Fitting a nanobody to a Coriobacteriia serine protease

A tryptophan sits in a loop of our target, a serine protease from Coriobacteriia, and our starting nanobody gathers around its broad ring. We are going to change that nanobody and follow what happens at the interface. Every structure and outcome here is a computational prediction, and nothing is measured.

The target, possibly one domain of the protein: MYEPSRVLASFYVAGFQFGEGALVLGDLTVGARLEMVLEPDNPHDPSAIALRFAGKRIGYIPAEHNELFATMLYYGHADALECIIQQVSPERSPWHQVRAAVYIADARSVQQ

The starting nanobody: AVQLQASGGGFVQPGGSLRLSCAASGFTFSLSVMGWFRQAPGKEREFVSAINGDGDTTYYADSVKGRFTISRDNSKNTVYLQMNSLRAEDTATYYCAAQDEAYRLSPEPNYWGQGTQVTVSS

The two are predicted to dock like this:
Amino acid sequence: MYEPSRVLASFYVAGFQFGEGALVLGDLTVGARLEMVLEPDNPHDPSAIALRFAGKRIGYIPAEHNELFATMLYYGHADALECIIQQVSPERSPWHQVRAAVYIADARSVQQ
Amino acid sequence: AVQLQASGGGFVQPGGSLRLSCAASGFTFSLSVMGWFRQAPGKEREFVSAINGDGDTTYYADSVKGRFTISRDNSKNTVYLQMNSLRAEDTATYYCAAQDEAYRLSPEPNYWGQGTQVTVSS
């Protein structure tokens, strides 16, 4: 029986090292959901997707992963995607303290 | 052109101190994350310390906490690493690295310096 993985991308959260997420690092836990928010006015990437925890931006989906998700979010398919923390490593460099993944949501259970 | 020029390395006895400097040009320094990495012969490059643009958030590898202090002077486009209580295992080439604001969505530092050698030996 084949069951494909729901993981669409896995990555270290980009931009975490700029310090915006440092105040909440102790509150981040594996399995916690991150809110994905488009930043179409981002001066560096029109496909930028900010990641927020408890309303605070902690970083971004890396640019090399973001185009498909940005398109899906732009056209209203946010419910198809979940961004979940996979790893929190306070002892590592700030480039590697938080790892997350975007999953395709399992909509089969809600189509009744 | 971006330049990161690290200096201040040298030979020092165990328990001694050194101060590294990294002068930067070619990007908006005050908006960048600056970092120090090191690589000993035969080993992978490892993270040492980092500091955000305003200097109010600092990061340290566990092996250097309490002994090393990172700081920056945005008026001089320079980041520093004060290294105290040096040990033989601190012997390495120390590299300055930067992540410019324009690369905020990159998972890696985007600029690297040539490095400065630190040797801790009796």
């Amino acid at each position: 029986m084949y069951e494909p993985s729901r993981v669409l991308a896995s990555f270290y959260v980009a931009g975490f090292q700029f310090g915006e997420g440092a105040l909440v690092l102790g509150d981040l836990t594996v399995g916690a959901r991150l809110e994905m928010v488009l930043e179409p006015d981002n001066p560096h990437d029109p496909s930028a997707i900010a990641l927020r925890f408890a309303g605070k931006r902690i970083g971004y989906i890396p640019a090399e992963h973001n185009e498909l998700f940005a398109t899906m979010l732009y056209y209203g398919h946010a419910d198809a995607l979940e961004c979940i923390i996979q790893q929190v490593s306070p002892e590592r460099s700030p480039w590697h303290q938080v790892r997350a993944a975007v999953y395709i949501a399992d909509a089969r259970s809600v189509q009744q | 052109a971006v330049q990161l020029q690290a200096s201040g390395g040298g030979f020092v006895q165990p328990g001694g101190s050194l101060r590294l400097s990294c002068a930067a040009s070619g990007f908006t320094f005050s908006l960048s994350v600056m970092g120090w990495f090191r690589q000993a012969p035969g080993k992978e490059r490892e993270f040492v310390s980092a500091i955000n643009g305003d200097g109010d958030t600092t990061y340290y590898a566990d092996s250097v906490k309490g002994r090393f202090t990172i700081s920056r002077d945005n008026s001089k486009n320079t980041v520093y690493l004060q290294m105290n209580s040096l040990r033989a295992e601190d012997t390495a080439t120390y590299y300055c690295a930067a992540q410019d604001e324009a690369y905020r969505l990159s998972p890696e530092p985007n600029y690297w310096g040539q490095g400065t050698q630190v040797t801790v030996s009796s």

Numbering runs sequentially along each chain, with no antibody scheme. The tryptophan is target Trp95, and the binder meets it with Val33, Phe37, Phe47, Ala50, Gln99 and Pro109. The binder's CDR3 loop also reaches across to target His44, Tyr60 and Ala63. Each trial makes swaps in the best design so far, which I call the template.

Introduced into the template, A102R produces no net change in predicted binding. Binder Ala102, in CDR3, only grazes target His44, and the much longer arginine does no more. We keep alanine.

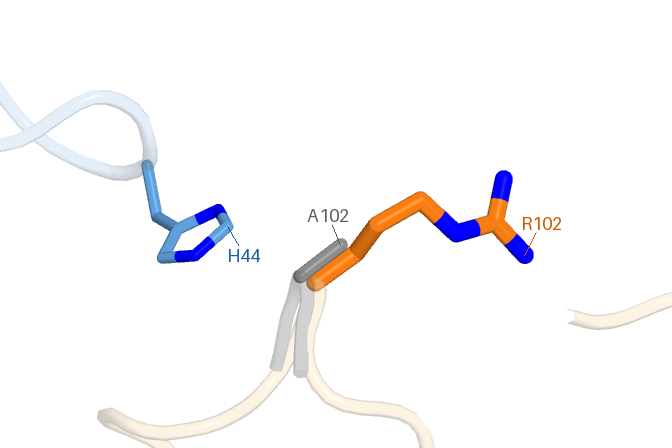
A102R beside target His44, with the old side chain gray, the new one orange and target residues blue. Only one of the repeated predictions is pictured each time, with dashes for its possible hydrogen bonds; the discussion ignores those that don't recur across predictions.

Adding Y59S/Q99L/R104N should make binding far weaker. In the template, Tyr59 rests on target Pro94, Gln99 hydrogen-bonds to target Gln17 and Trp95, and Arg104 lies against target Phe18 and Tyr60 while pairing with Glu20. Leucine has no polar side chain for such bonds, and the other replacements are shorter. But the variant cannot be placed reliably, and we can't single out a cause.

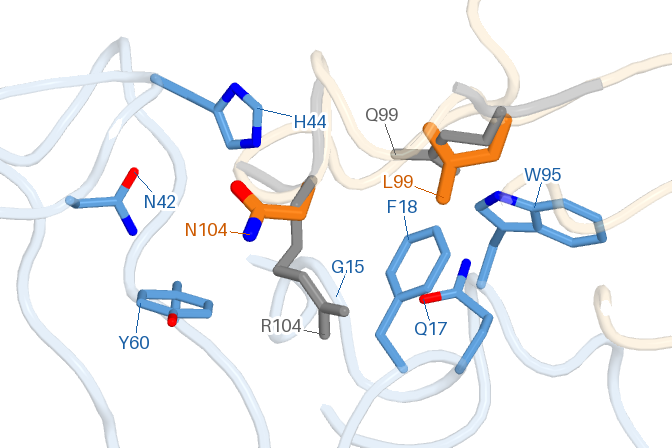
R104N and Q99L among target Gly15, Gln17, Phe18, Tyr60 and Trp95.

Let's talk about L105F. It hurts predicted binding. Binder Leu105 nestles among target Asp45, Ala48, Tyr60 and Ala63, with a hydrogen bond between its backbone and that of Ala63. Phenylalanine reaches target His44 but lets go of Ala63, and binder Glu101 loses its backbone bond to His44. The rigid ring probably fits this hollow less well.

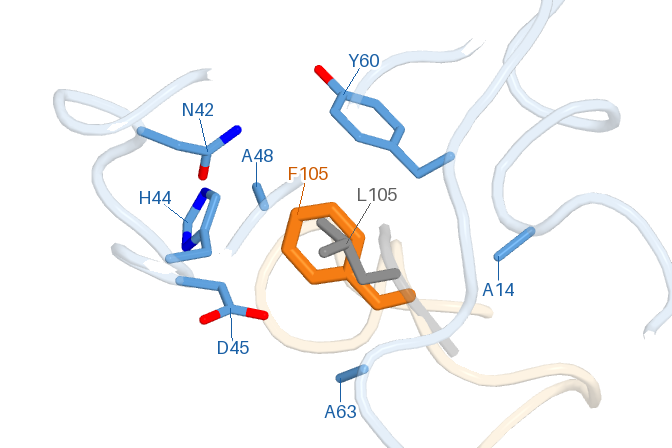
L105F among target His44, Asp45, Ala48, Tyr60 and Ala63.

In the same template, V33I/A102L/P107L produces a predicted loss in binding. Ile33 keeps valine's partners, Leu102 gains a backbone bond to target His44, and Leu107 settles against target Tyr12, Ala14 and Pro62. Yet binder Leu105 loses its backbone bond to target Ala63. The added bulk may shift CDR3, though we can't say which swap is responsible.

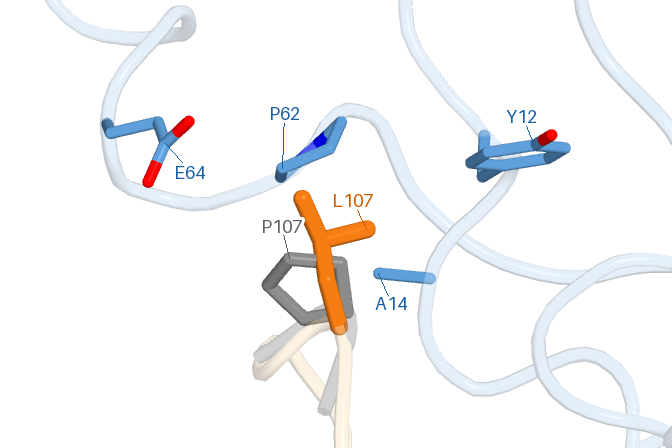
P107L beside target Tyr12, Ala14, Pro62 and Glu64.

Adding P107T should make binding tighter. Binder Pro107 only brushes target Tyr12, Ala14 and Pro62, whereas threonine sits snugly against them. Elsewhere, binder Tyr59 gains a hydrogen bond to the backbone of target Gln17. A small branched side chain plausibly fills this patch without disturbing the loop. This becomes our template.

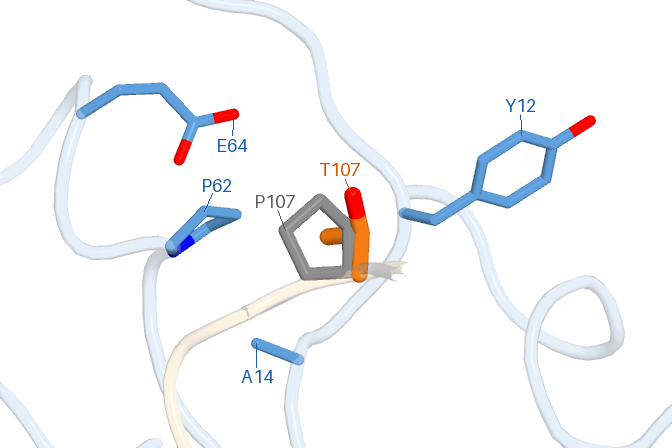
P107T beside target Tyr12, Ala14, Pro62 and Glu64.

Let's turn to L105W. It badly hurts predicted binding. No dependable bound arrangement emerges, so we have no new contacts to read. Tryptophan is presumably too large for the space leucine occupies between target Ala48, Tyr60 and Ala63.

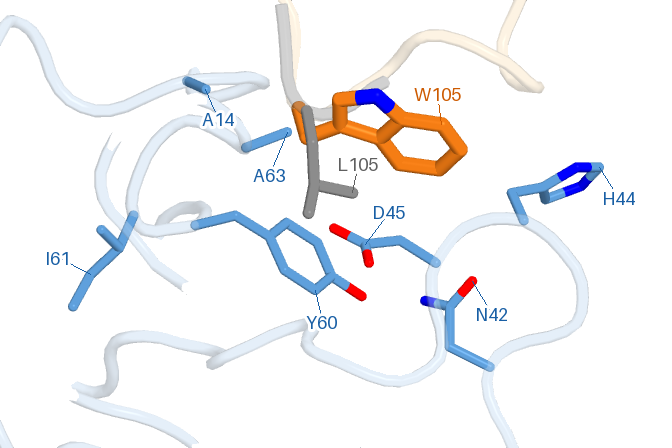
L105W with target His44, Asp45, Tyr60 and Ala63.

Introduced together, V33M/L105E/P109Y produce a large predicted loss. Binder Val33 and Pro109 both touch target Trp95, and both grow, while glutamate brings a negative charge to a position beside target Asp45. Crowding and repulsion are reasonable guesses, but the variant's placement is uncertain and the swaps can't be separated.

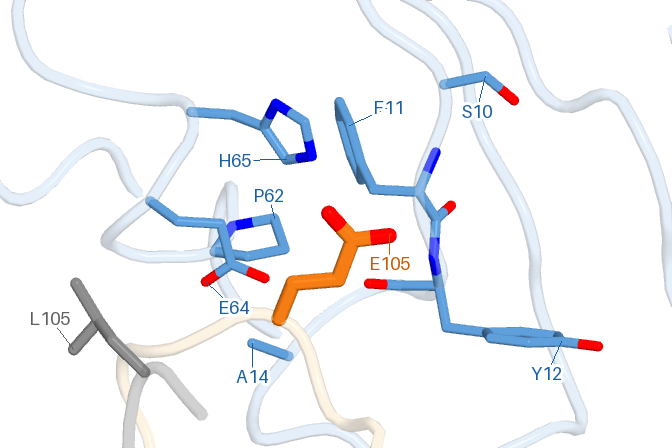
L105E, with the variant laid onto the earlier design's pose, near target Tyr12, Ala14, Pro62 and Glu64.

Adding E101D should leave binding about the same. Binder Glu101 hydrogen-bonds to target His44 through both backbone and side chain. The shorter aspartate preserves those bonds and gives up the packing against the histidine, apparently at little cost. The template keeps glutamate.

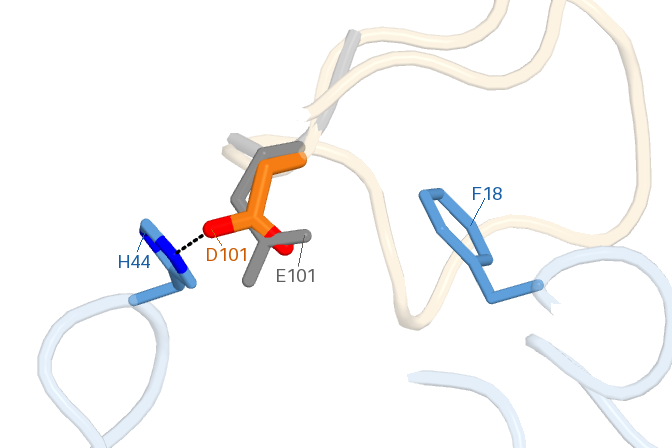
E101D beside target Phe18 and His44.

Let's consider V33F/L105F/S106R. It hurts predicted binding severely. Phe33 adds contact with target Pro94, while Phe105 keeps the backbone bond to target Ala63 but no longer packs there. Arg106, like the serine it replaces, hardly engages the target. Binder Tyr59 and Glu101 lose their hydrogen bonds to target Gln17 and His44, respectively, suggesting that the combined bulk unsettles the interface.

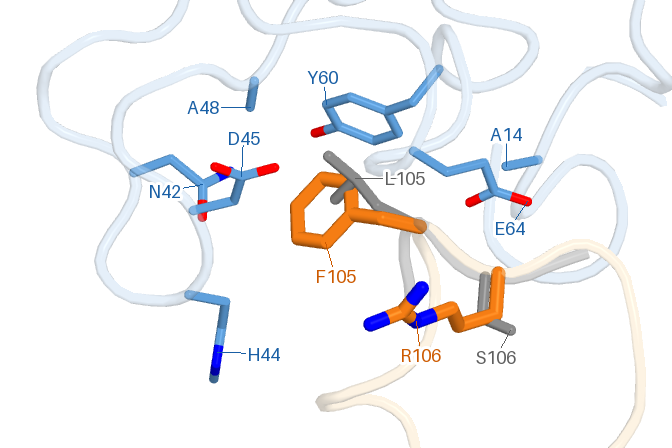
L105F and S106R among target Ala14, His44, Asp45, Tyr60 and Glu64.

Introduced into the template, Y59R/E101D/T107S produces a loss in computed binding. Arg59, in CDR2, trades tyrosine's hydrogen bonds to target Gln17 and Gly19 for bonds to Pro90 and Gln97. Asp101 still bonds to target His44. Ser107, lacking threonine's methyl group, holds target Tyr12 but releases Ala14 and Pro62, and binder Phe47 comes off target Trp95. New polar contacts seem not to repay the lost packing, though no swap is isolated as the cause.

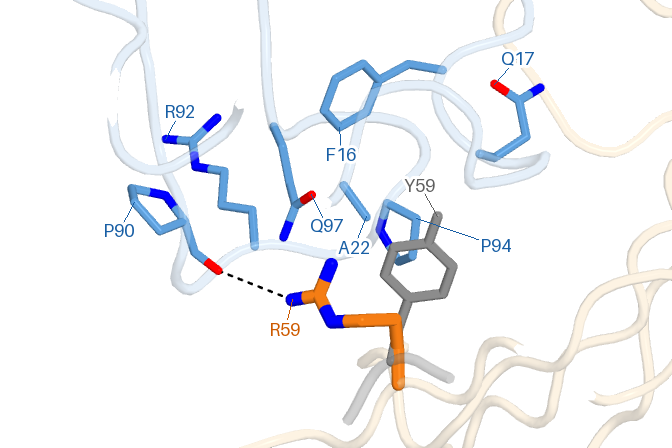
Y59R among target Gln17, Pro90, Pro94 and Gln97.

Adding V33L should make binding weaker. Binder Val33, in CDR1, touches target Gln17, Phe18 and Trp95. Leucine exchanges Phe18 for Pro94, and the hydrogen bonds from binder Tyr59 to target Gln17 and binder Glu101 to target His44 disappear. The longer side chain may nudge the binder out of register.

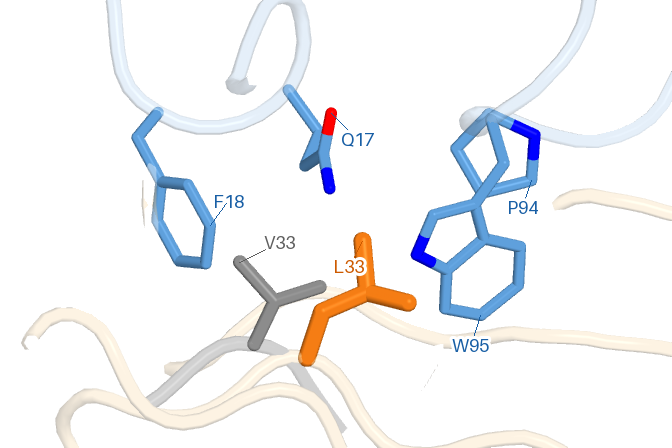
V33L among target Gln17, Phe18, Pro94 and Trp95.

Let's talk about L105G. It greatly hurts predicted binding. Glycine retains the backbone bond to target Ala63, but all of leucine's packing on target Asp45, Ala48, Tyr60 and Ala63 is gone. We can infer that the bond alone is insufficient and the hollow needs filling.

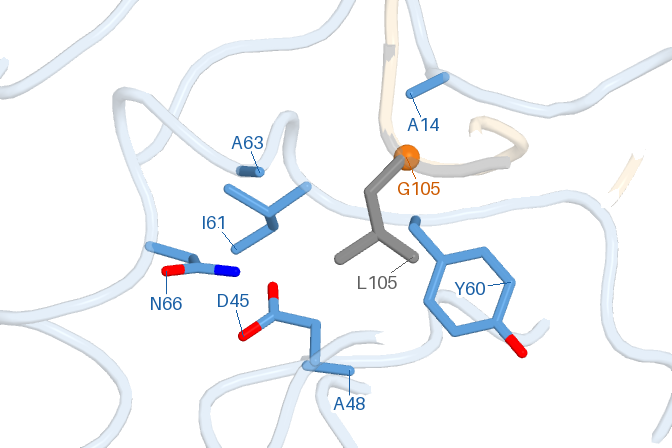
L105G among target Asp45, Ala48, Tyr60 and Ala63.

Placed in the template, V33A produces a predicted loss. Alanine still touches target Gln17 and Phe18 but falls short of Trp95, and binder Phe47 also loses that ring. Taken with the leucine result, this suggests a space of about valine's size.

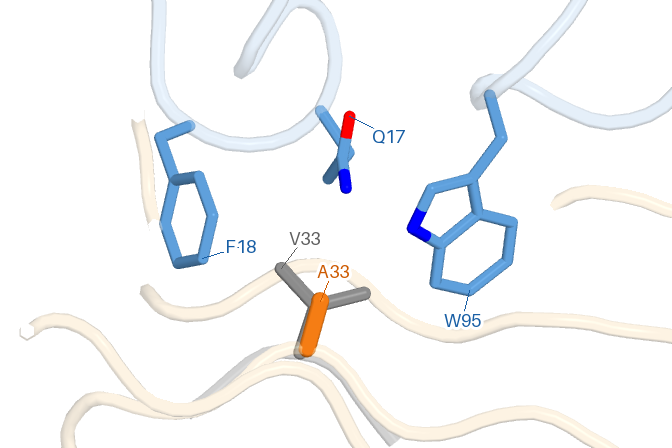
V33A beside target Gln17, Phe18 and Trp95.

Adding R104Q should make binding tighter. In this template, binder Arg104 lacks its original salt bridge to target Glu20 and sits near target Arg57, another positive charge. Glutamine keeps the backbone bond to target Gly15 and the contacts with Phe18 and Tyr60, but it is neutral. Relief of repulsion is the likely explanation, although neighboring contacts also rearrange. We carry this swap forward.

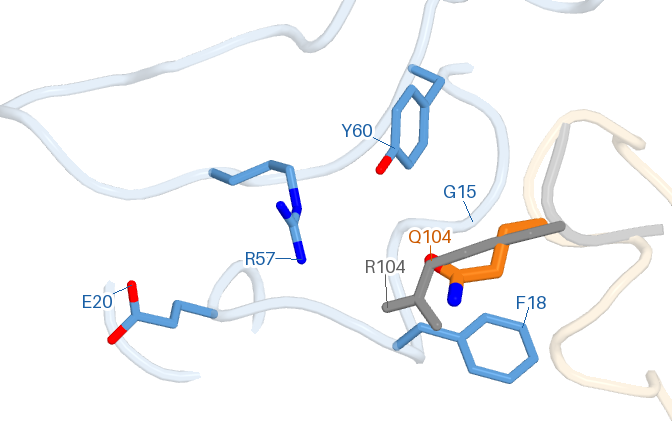
R104Q among target Gly15, Phe18, Glu20, Arg57 and Tyr60.

Let's look at T57I. It leaves predicted binding essentially unchanged. Binder Thr57, in CDR2, skims target Ala22, and isoleucine makes fuller contact. That seemingly peripheral touch brings no clear benefit, so threonine stays.

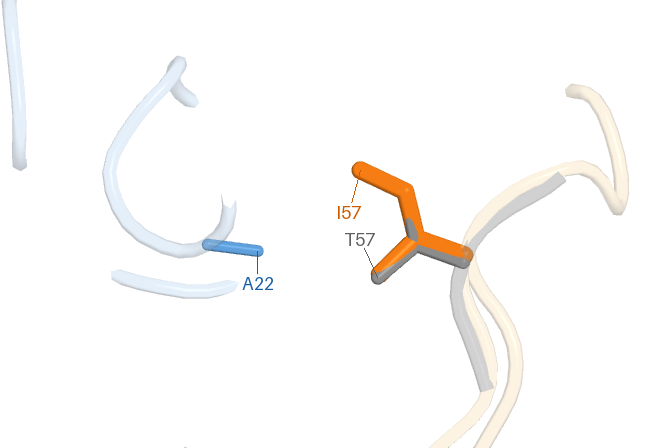
T57I beside target Ala22.

Introduced into the template, V33T/A102R/Y103N produces a gain in predicted binding. Thr33, shaped like valine but polar, keeps target Gln17 and Trp95 and drops Phe18. Arg102 touches target His44, as alanine now does, and neither residue at binder position 103 makes a lasting contact. These contacts don't explain the gain, so the credit goes to the whole set, which we keep.

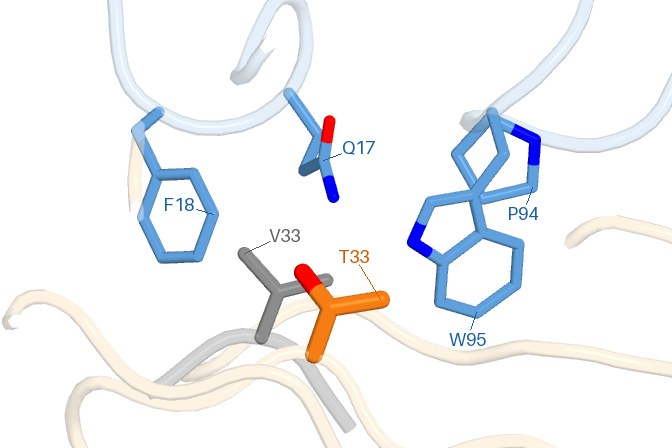
V33T among target Gln17, Phe18, Pro94 and Trp95.

Our best design therefore carries V33T/A102R/Y103N/R104Q/P107T. It is predicted to bind far better than the starting nanobody, and its interface is modelled with confidence.

Its sequence: AVQLQASGGGFVQPGGSLRLSCAASGFTFSLSTMGWFRQAPGKEREFVSAINGDGDTTYYADSVKGRFTISRDNSKNTVYLQMNSLRAEDTATYYCAAQDERNQLSTEPNYWGQGTQVTVSS

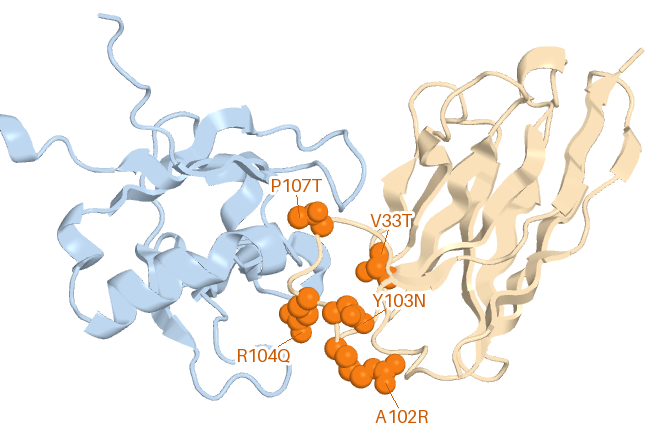
The whole final complex, with the target pale blue, the binder pale orange and the side chains that differ from the start as orange spheres.

So what does this target want? The predictions favor a close fit around target Trp95, made by the binder's aromatic Phe37 and Phe47, compact Ala50 and Pro109, and hydrogen-bonding Gln99, with Tyr59 on neighboring target Pro94. Binder position 33 suits a small branched side chain, valine or, alongside its companion swaps, threonine.

Along CDR3, they favor leucine at 105 to fill the hollow by target Tyr60 and Ala63, neutral glutamine at 104, which hydrogen-bonds to target Arg57 in the final model, and threonine at 107 against target Tyr12, Ala14 and Pro62. They argue against a positive charge facing target Arg57, an aromatic ring or a missing side chain at binder position 105, and growing or shrinking position 33. Extra contacts appear to be worth little when they come at the expense of this fit.